User: My target is a bacterial protein containing a response regulatory domain, and I have a 63-residue minibinder designed against it.

Target: MKSILIVEDDSFLSDMYQTKFLSAGYDVRVADDGEQCLQALKDGFRPDVMLLDVVMPRMDGIELLAAVKKDDNFKNIPVILLTNLGQESDIKRGMEMGAVDYLVKAHFTPSEVARKVEEIMKTRG

Starting binder: MNEEEREKLLKAIRLLRRRAEAIYGEDDPEERLEDWLEDIVEFNGFDEEAKEILYRLLEEMFQ

Structure prediction before any mutation:
């Protein structure tokens, strides 16, 4: 069974992601912000992939990515960024920090995000 | 429509408006929003009245 950690502060959107990944057979954890994300990892949740929304009002998602990639216990977790249009500098920074891909939210419905994540996971493993 | 369904409908409307703003001026924005609406309807279990409201909203965005 594959597992995913979804970091998204919009509960309506994260509920749709969670439903789609649960129906695809994933073990799913949702974090509303970076503190919840880091706590889930520290509590022993070991996701096979993270879906990280960099567009969060109280938090710089790029700083969260940096914290994850700095920790020897978590740095090998593949991270896919969810971004908005016009965030090219954040995308560049995130990819340089080790994100494995990015998806622009306006271009990918929740169903399309789930399909893309599965495609990325197939090529990595 | 009960209160829970009305709150979900309002959240769906707000999401669609945010996506419409994000793709303003792109090629074929109506098709992208139709794809979003299809997912929203599929995953939230809206009744026929709520679906009609959402599809009508989408049509009004592209008048």
């Amino acid at each position: 069974m594959k597992s995913i950690l979804i970091v998204e502060d919009d509960s309506f959107l994260s509920d749709m992601y969670q439903t789609k990944f649960l129906s695809a057979g994933y073990d799913v954890r949702v974090a509303d912000d970076g503190e919840q994300c880091l706590q889930a990892l520290k509590d022993g949740f070991r996701p096979d992939v993270m879906l990280l929304d960099v567009v969060m009002p109280r938090m710089d998602g790029i700083e969260l990515l940096a914290a994850v990639k700095k920790d020897d216990n978590f740095k090998n977790i593949p991270v896919i960024l969810l971004t908005n249009l016009g965030q090219e500098s954040d995308i560049k920074r995130g990819m340089e920090m080790g994100a494995v891909d990015y998806l622009v939210k306006a271009h990918f419905t929740p169903s399309e995000v789930a399909r893309k994540v599965e495609e990325i996971m197939k090529t990595r493993g | 429509m009960n209160e829970e369904e009305r709150e979900k409908l309002l959240k769906a409307i707000r999401l669609l408006r945010r996506r419409a703003e994000a793709i303003y001026g792109e090629d074929d924005p109506e098709e992208r929003l139709e794809d979003w609406l299809e997912d929203i309807v599929e995953f939230n279990g809206f009744d026929e009245e709520a679906k009609e409201i959402l599809y009508r909203l989408l049509e009004e965005m592209f008048q």

Where do they meet?

Advisor: The binder's first two helices cover a mostly helical site. One side includes the target's Asp10, Phe12, Met16 and Lys20, and the other runs from Lys105 to Glu112. All structures and outcomes here are computed rather than measured, so real binding may differ. Each variant is compared with the template, the best design so far.

User: Binder Ala12 rests on target Phe12, while Arg32 hydrogen-bonds to the target's His107 backbone and forms a salt bridge with Glu112. How does p.Ala12Trp + p.Arg32Met alter recognition?

Advisor: Predicted recognition worsens, and no reliable placement emerges. Tryptophan may crowd Phe12, and methionine cannot replace arginine's polar bonds.

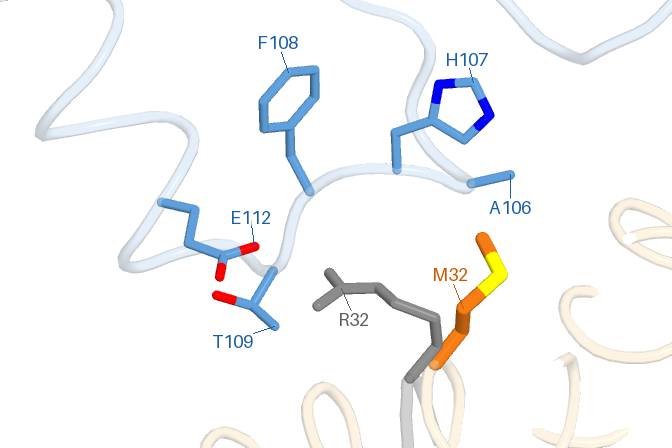
Binder p.Arg32Met near target His107 and Glu112, with the old side chain gray, the new orange and target residues blue. In every panel, a dashed line is a polar contact in that particular model; only those that persist from model to model count as bonds in the text.

User: Binder Lys11 lies against target Phe12, and Ile23 grazes Ala106. Does p.Lys11Glu + p.Ile23Leu make a weaker or stronger partner?

Advisor: Much stronger, by prediction, and this becomes the template. Glu11 keeps the Phe12 contact despite nearing the target's like-charged Asp10. Leu23 settles on Ala106, binder Trp36 hydrogen-bonds to that residue's backbone, and binder Glu26 meets target Leu85. Leucine's shape may fit better, though either change could be responsible.

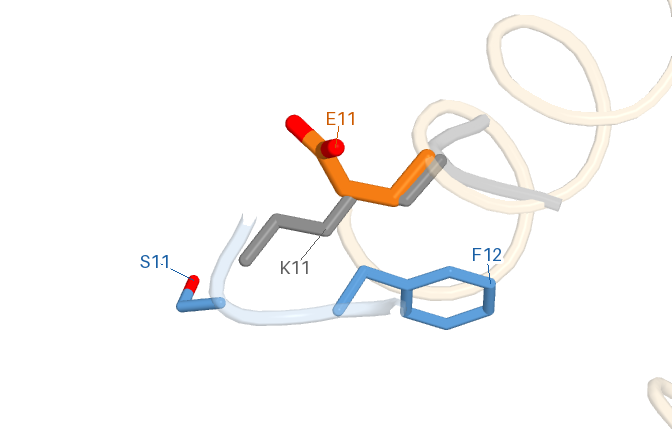
Binder p.Lys11Glu beside target Ser11 and Phe12.

User: Binder Ala22 skims target Leu85 and Ala106, and Arg32 holds His107 and Glu112. Is p.Ala22Tyr + p.Arg32Met harmful or helpful?

Advisor: Very harmful, the predictions suggest. Tyr22 touches and hydrogen-bonds to target Asn84, but Met32 only brushes His107. Losing arginine's bonds plausibly outweighs the gain.

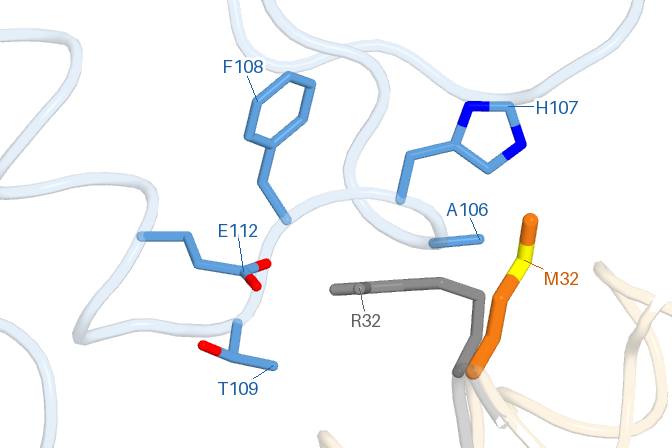
Binder p.Arg32Met with target Ala106 through Thr109 and Glu112.

User: Binder Arg14 pairs with target Asp10, and Phe43 covers Met16, Thr19 and Lys20. Does p.Arg14Lys + p.Phe43Pro give a better or worse binder?

Advisor: A worse one, as modelled. Lys14 makes no lasting contact and Pro43 retains only Thr19, although binder Asp39 and Glu42 gain salt bridges to Lys20. Lysine's shorter reach could matter, as could proline straining the helix.

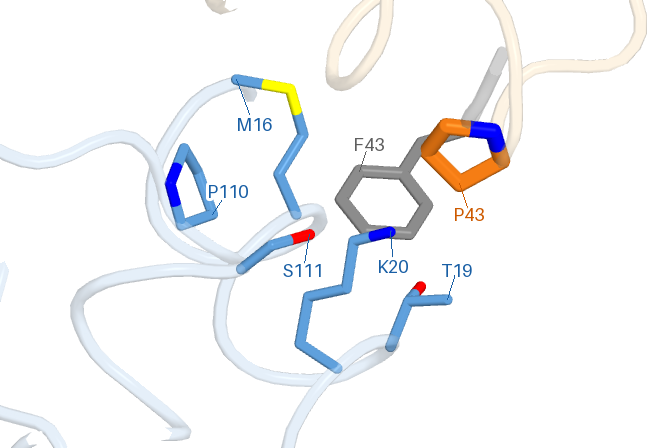
Binder p.Phe43Pro near target Met16, Thr19 and Lys20.

User: Binder Glu26 touches target Leu85 and hydrogen-bonds to His107. Asp39 nestles against Thr109, Pro110 and Ser111, hydrogen-bonding to the threonine and serine. What does p.Glu26Ser + p.Asp39Ser do to recognition?

Advisor: Recognition is expected to worsen sharply, with no dependable binding arrangement. Serine is short and uncharged, so it probably cannot reproduce either carboxylate's bonds.

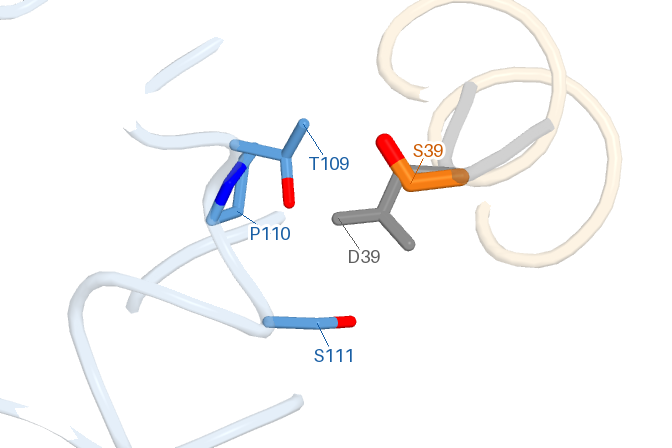
Binder p.Asp39Ser, overlaid on the template's pose, beside target Thr109, Pro110 and Ser111.

User: Binder Glu11 touches target Phe12 near Asp10, and Asp39 bonds to Thr109 and Ser111. Is the p.Glu11Asp + p.Asp39Val variant weaker or stronger?

Advisor: Far weaker in the prediction, which leaves its position uncertain. Valine is close to aspartate in size, but its side chain cannot accept hydrogen bonds. Shortening residue 11 may contribute too.

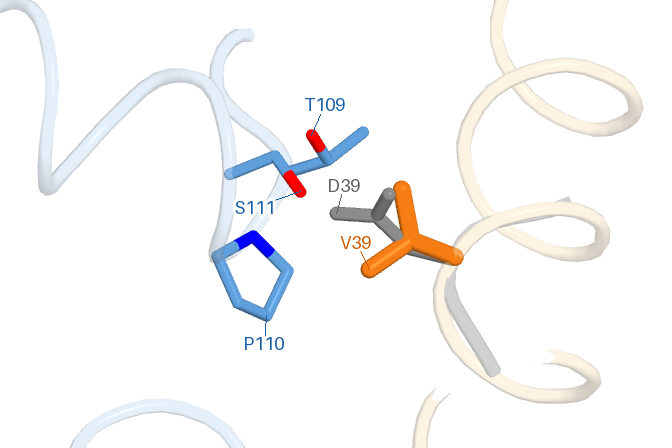
Binder p.Asp39Val, overlaid on the template's pose, against target Thr109 through Ser111.

User: Binder Glu26 contacts target Leu85 and His107, while Arg32 bonds to His107 and Glu112. Does p.Glu26Val + p.Arg32Gln harm or help?

Advisor: The computed harm is large. Val26 just reaches Leu85, and Gln32 merely skims Ala106 and His107. Both His107 hydrogen bonds and the salt bridge disappear, suggesting that a neutral amide is a poor substitute for arginine here.

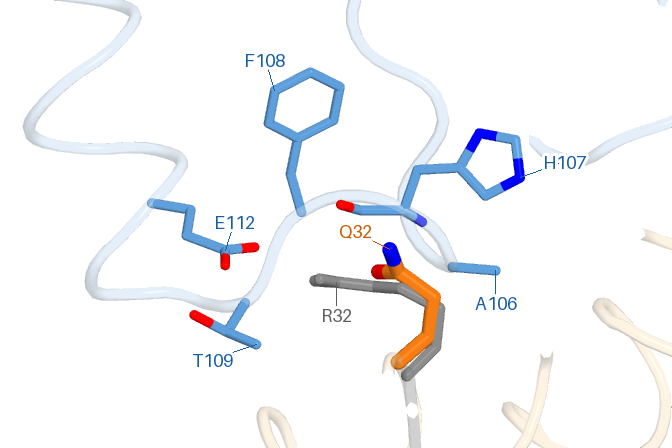
Binder p.Arg32Gln near target Ala106, His107 and Glu112.

User: Binder Asp35 sits near the target's like-charged Glu112, and Phe43 spans Met16, Thr19 and Lys20. Is the binder better or worse with p.Asp35Ala + p.Phe43Asp?

Advisor: Better, by prediction, so this is the new template. Ala35 lightly touches Thr109 and Glu112. Asp43 forms a salt bridge with Lys20, as do binder Asp39 and Glu42. Removing repulsion and complementing the lysine could both help.

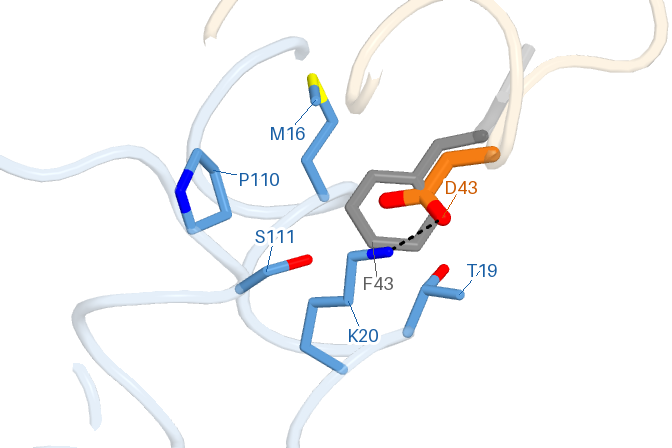
Binder p.Phe43Asp beside target Met16, Thr19 and Lys20.

User: Binder Trp36 lies against target Leu13, Phe108, Thr109 and Pro110 and bonds to the Ala106 backbone. Asp43 pairs with Lys20. How does p.Trp36Phe + p.Asp43Met affect recognition?

Advisor: Modelled recognition worsens. Phe36 keeps only Pro110, while Met43 touches Met16, Lys20 and Pro110. Binder Arg19 gains hydrogen bonds to the target backbone, but Arg32 and Asp39 lose their salt bridges. Phenylalanine probably underfills tryptophan's space, and it lacks the ring NH.

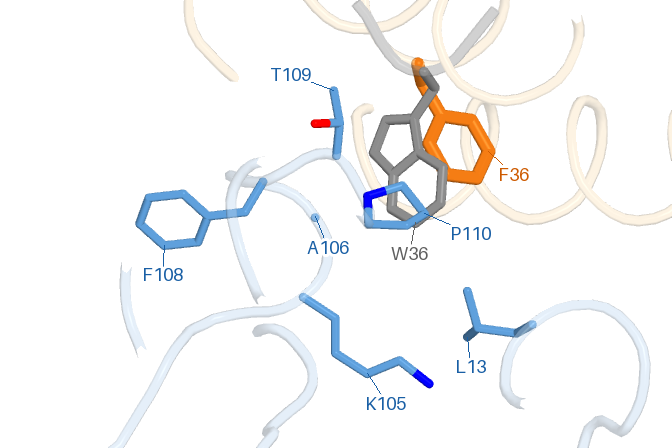
Binder p.Trp36Phe among target Leu13, Ala106, Phe108, Thr109 and Pro110.

User: Binder Lys8 grazes target Phe12, and Asp39 engages Lys20 and Thr109 through Ser111. Does p.Lys8Asn + p.Asp39Glu weaken or strengthen the pairing?

Advisor: It is predicted to weaken it greatly, and no trustworthy pose results. Glutamate keeps the charge but is longer, so aspartate's exact reach may matter, though Asn8 cannot be ruled out.

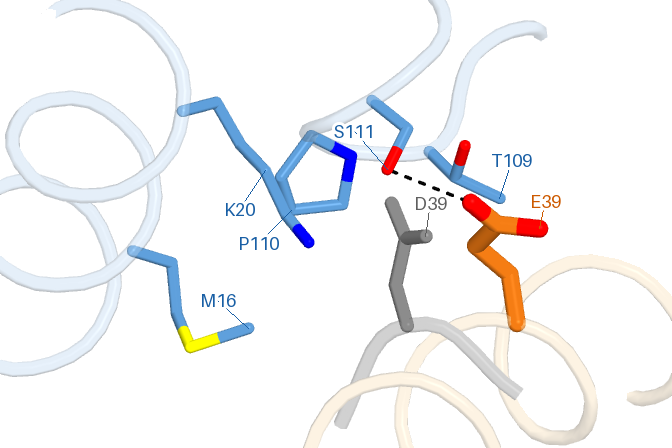
Binder p.Asp39Glu near target Lys20 and Thr109 through Ser111.

User: Binder Asp43 pairs with target Lys20, and Asn44 touches Phe12. Is p.Asp43Val + p.Asn44His harmful or helpful?

Advisor: Helpful, according to the predictions, and it becomes the template. Val43 sits on Met16 and Thr19. His44 contacts Phe12 and Met16 and hydrogen-bonds to the Phe12 backbone, while binder Ile40 also reaches Phe12. Fuller coverage of this greasy patch seems to outweigh losing Asp43's salt bridge and Trp36's hydrogen bond.

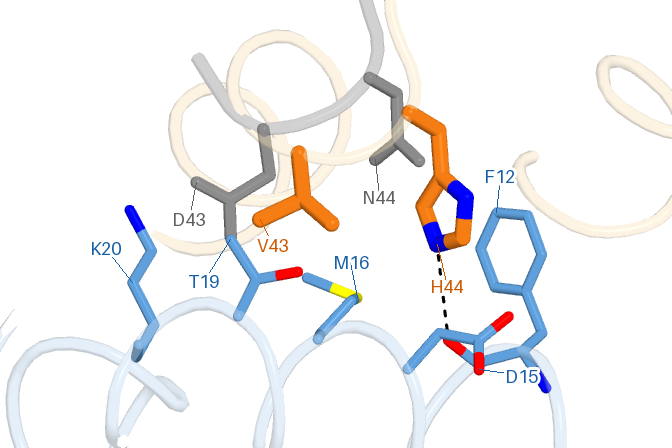
Binder p.Asp43Val + p.Asn44His against target Phe12, Met16, Thr19 and Lys20.

User: Binder Glu11 and Ala12 both touch target Phe12, with Glu11 close to Asp10. Does p.Glu11Lys + p.Ala12Ser yield a better or worse binder?

Advisor: A worse binder is expected. Both new residues still touch Phe12, but binder Arg14 loses its salt bridge to Asp10. Glu11 may help position that arginine, or serine may be too polar beside the ring.

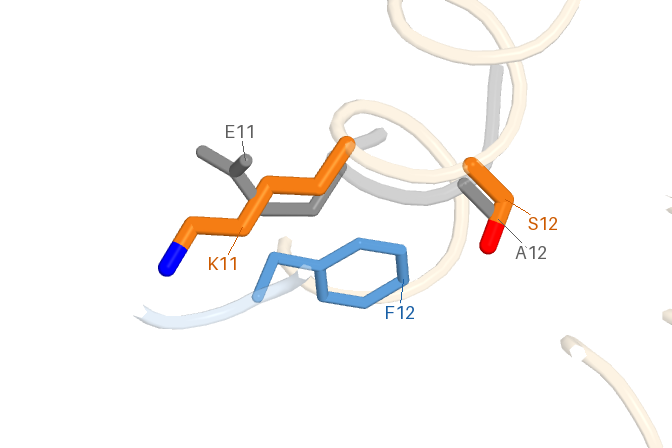
Binder p.Glu11Lys + p.Ala12Ser beside target Phe12.

User: Binder Ala12 rests on target Phe12, while Leu58, in the third helix, has no regular target contact. How does recognition respond to p.Ala12Ser + p.Leu58Ile?

Advisor: It worsens in the prediction. Ser12 hardly meets Phe12, and Ile58 stays off the interface. This again hints that a small nonpolar residue suits position 12, although isoleucine could disturb the binder's fold.

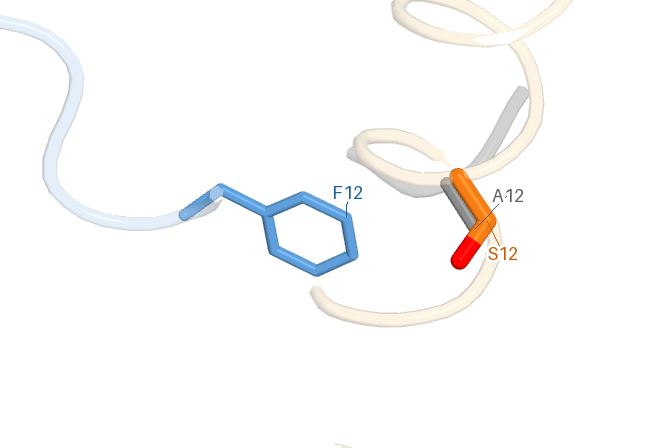
Binder p.Ala12Ser next to target Phe12.

User: Binder Arg19 touches target Ala106 near the like-charged Lys105, and Val43 contacts Met16 and Thr19. Is p.Arg19Trp + p.Val43Phe a weaker or stronger partner?

Advisor: Weaker, as computed. Trp19 lies on Lys105 and Ala106, and Phe43 adds Lys20. However, binder Arg18 loses its salt bridge to Asp10 and approaches Lys105. The added bulk may displace that favorable pairing.

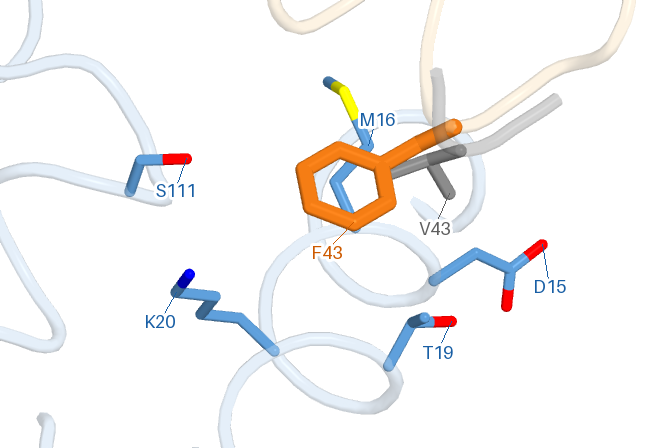
Binder p.Val43Phe near target Met16, Thr19 and Lys20.

User: Binder Lys8 brushes target Phe12, and Glu26 now only grazes Leu85 and His107. Does p.Lys8Val + p.Glu26Asp hurt or help?

Advisor: It is predicted to hurt. Val8 remains marginal at Phe12, Asp26 hydrogen-bonds to His107, and binder Trp36 regains its bond to Ala106. These contacts do not explain the decline.

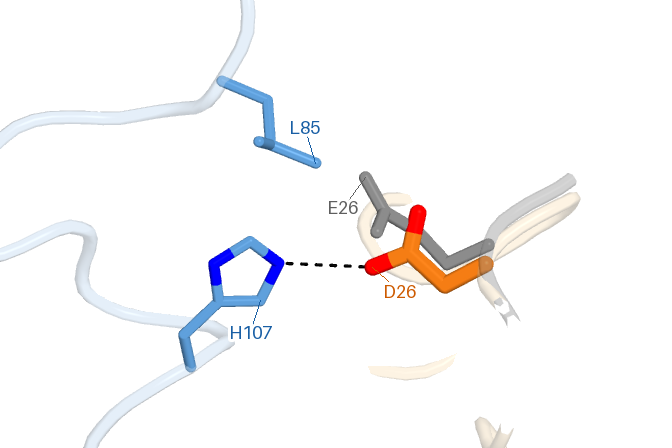
Binder p.Glu26Asp with target Leu85 and His107.

User: Binder Arg18 forms a salt bridge with target Asp10, and Glu42 with Lys20. Does p.Arg18Gln + p.Glu42Asp make the binder better or worse?

Advisor: Neither; predicted binding stays comparable, and the template is kept. Gln18 only skims Asp10, Asp42 preserves the Lys20 bridge, and binder Trp36 bonds to Ala106. Arg18's bridge may be dispensable, perhaps because binder Arg14 also pairs with Asp10.

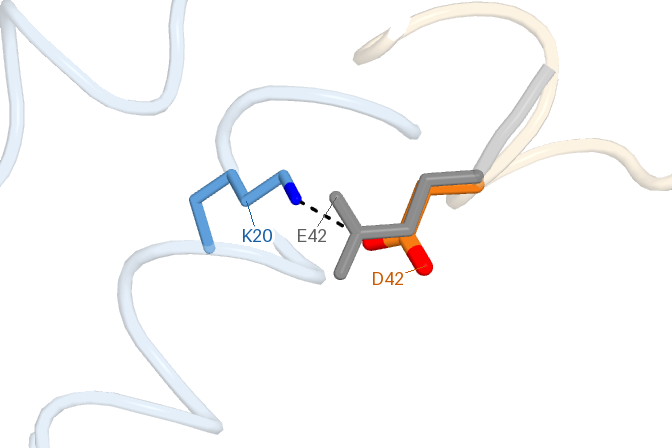
Binder p.Glu42Asp beside target Lys20.

User: Which design comes out best?

Advisor: The one carrying p.Lys11Glu + p.Ile23Leu + p.Asp35Ala + p.Phe43Val + p.Asn44His. It is predicted to bind far better than the start, with a confidently modelled interface.

Final binder: MNEEEREKLLEAIRLLRRRAEALYGEDDPEERLEAWLEDIVEVHGFDEEAKEILYRLLEEMFQ

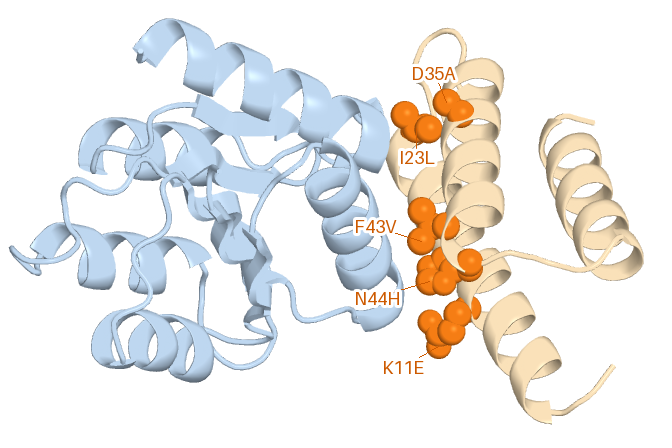
The final complex, with the target pale blue, the binder pale orange and side chains that differ from the start as orange spheres.

User: What does this target want from a binder?

Advisor: Because changes come in pairs, individual roles are inferred. The predictions favor three anchors on the binder's second helix: Arg32 for target His107 and Glu112, the broad Trp36 ring for Leu13 and Phe108 through Pro110, and the short Asp39 carboxylate for Thr109 and Ser111.

They also favor covering the target's Phe12, Met16 and Thr19 patch with binder Ala12, Leu15, Ile40, a compact Val43 and the hydrogen-bonding His44 ring. Binder Leu23 suits target Ala106, Arg14 complements Asp10, and an acid at 42 complements Lys20. Glu11 and Glu26 seem worth keeping, though their contacts do not fully say why.

The predictions argue against replacing the anchors, even conservatively, and against a bulky or polar residue at binder position 12, proline at 43, added bulk at 19 and 43 together, or an acid at 35 facing the target's Glu112.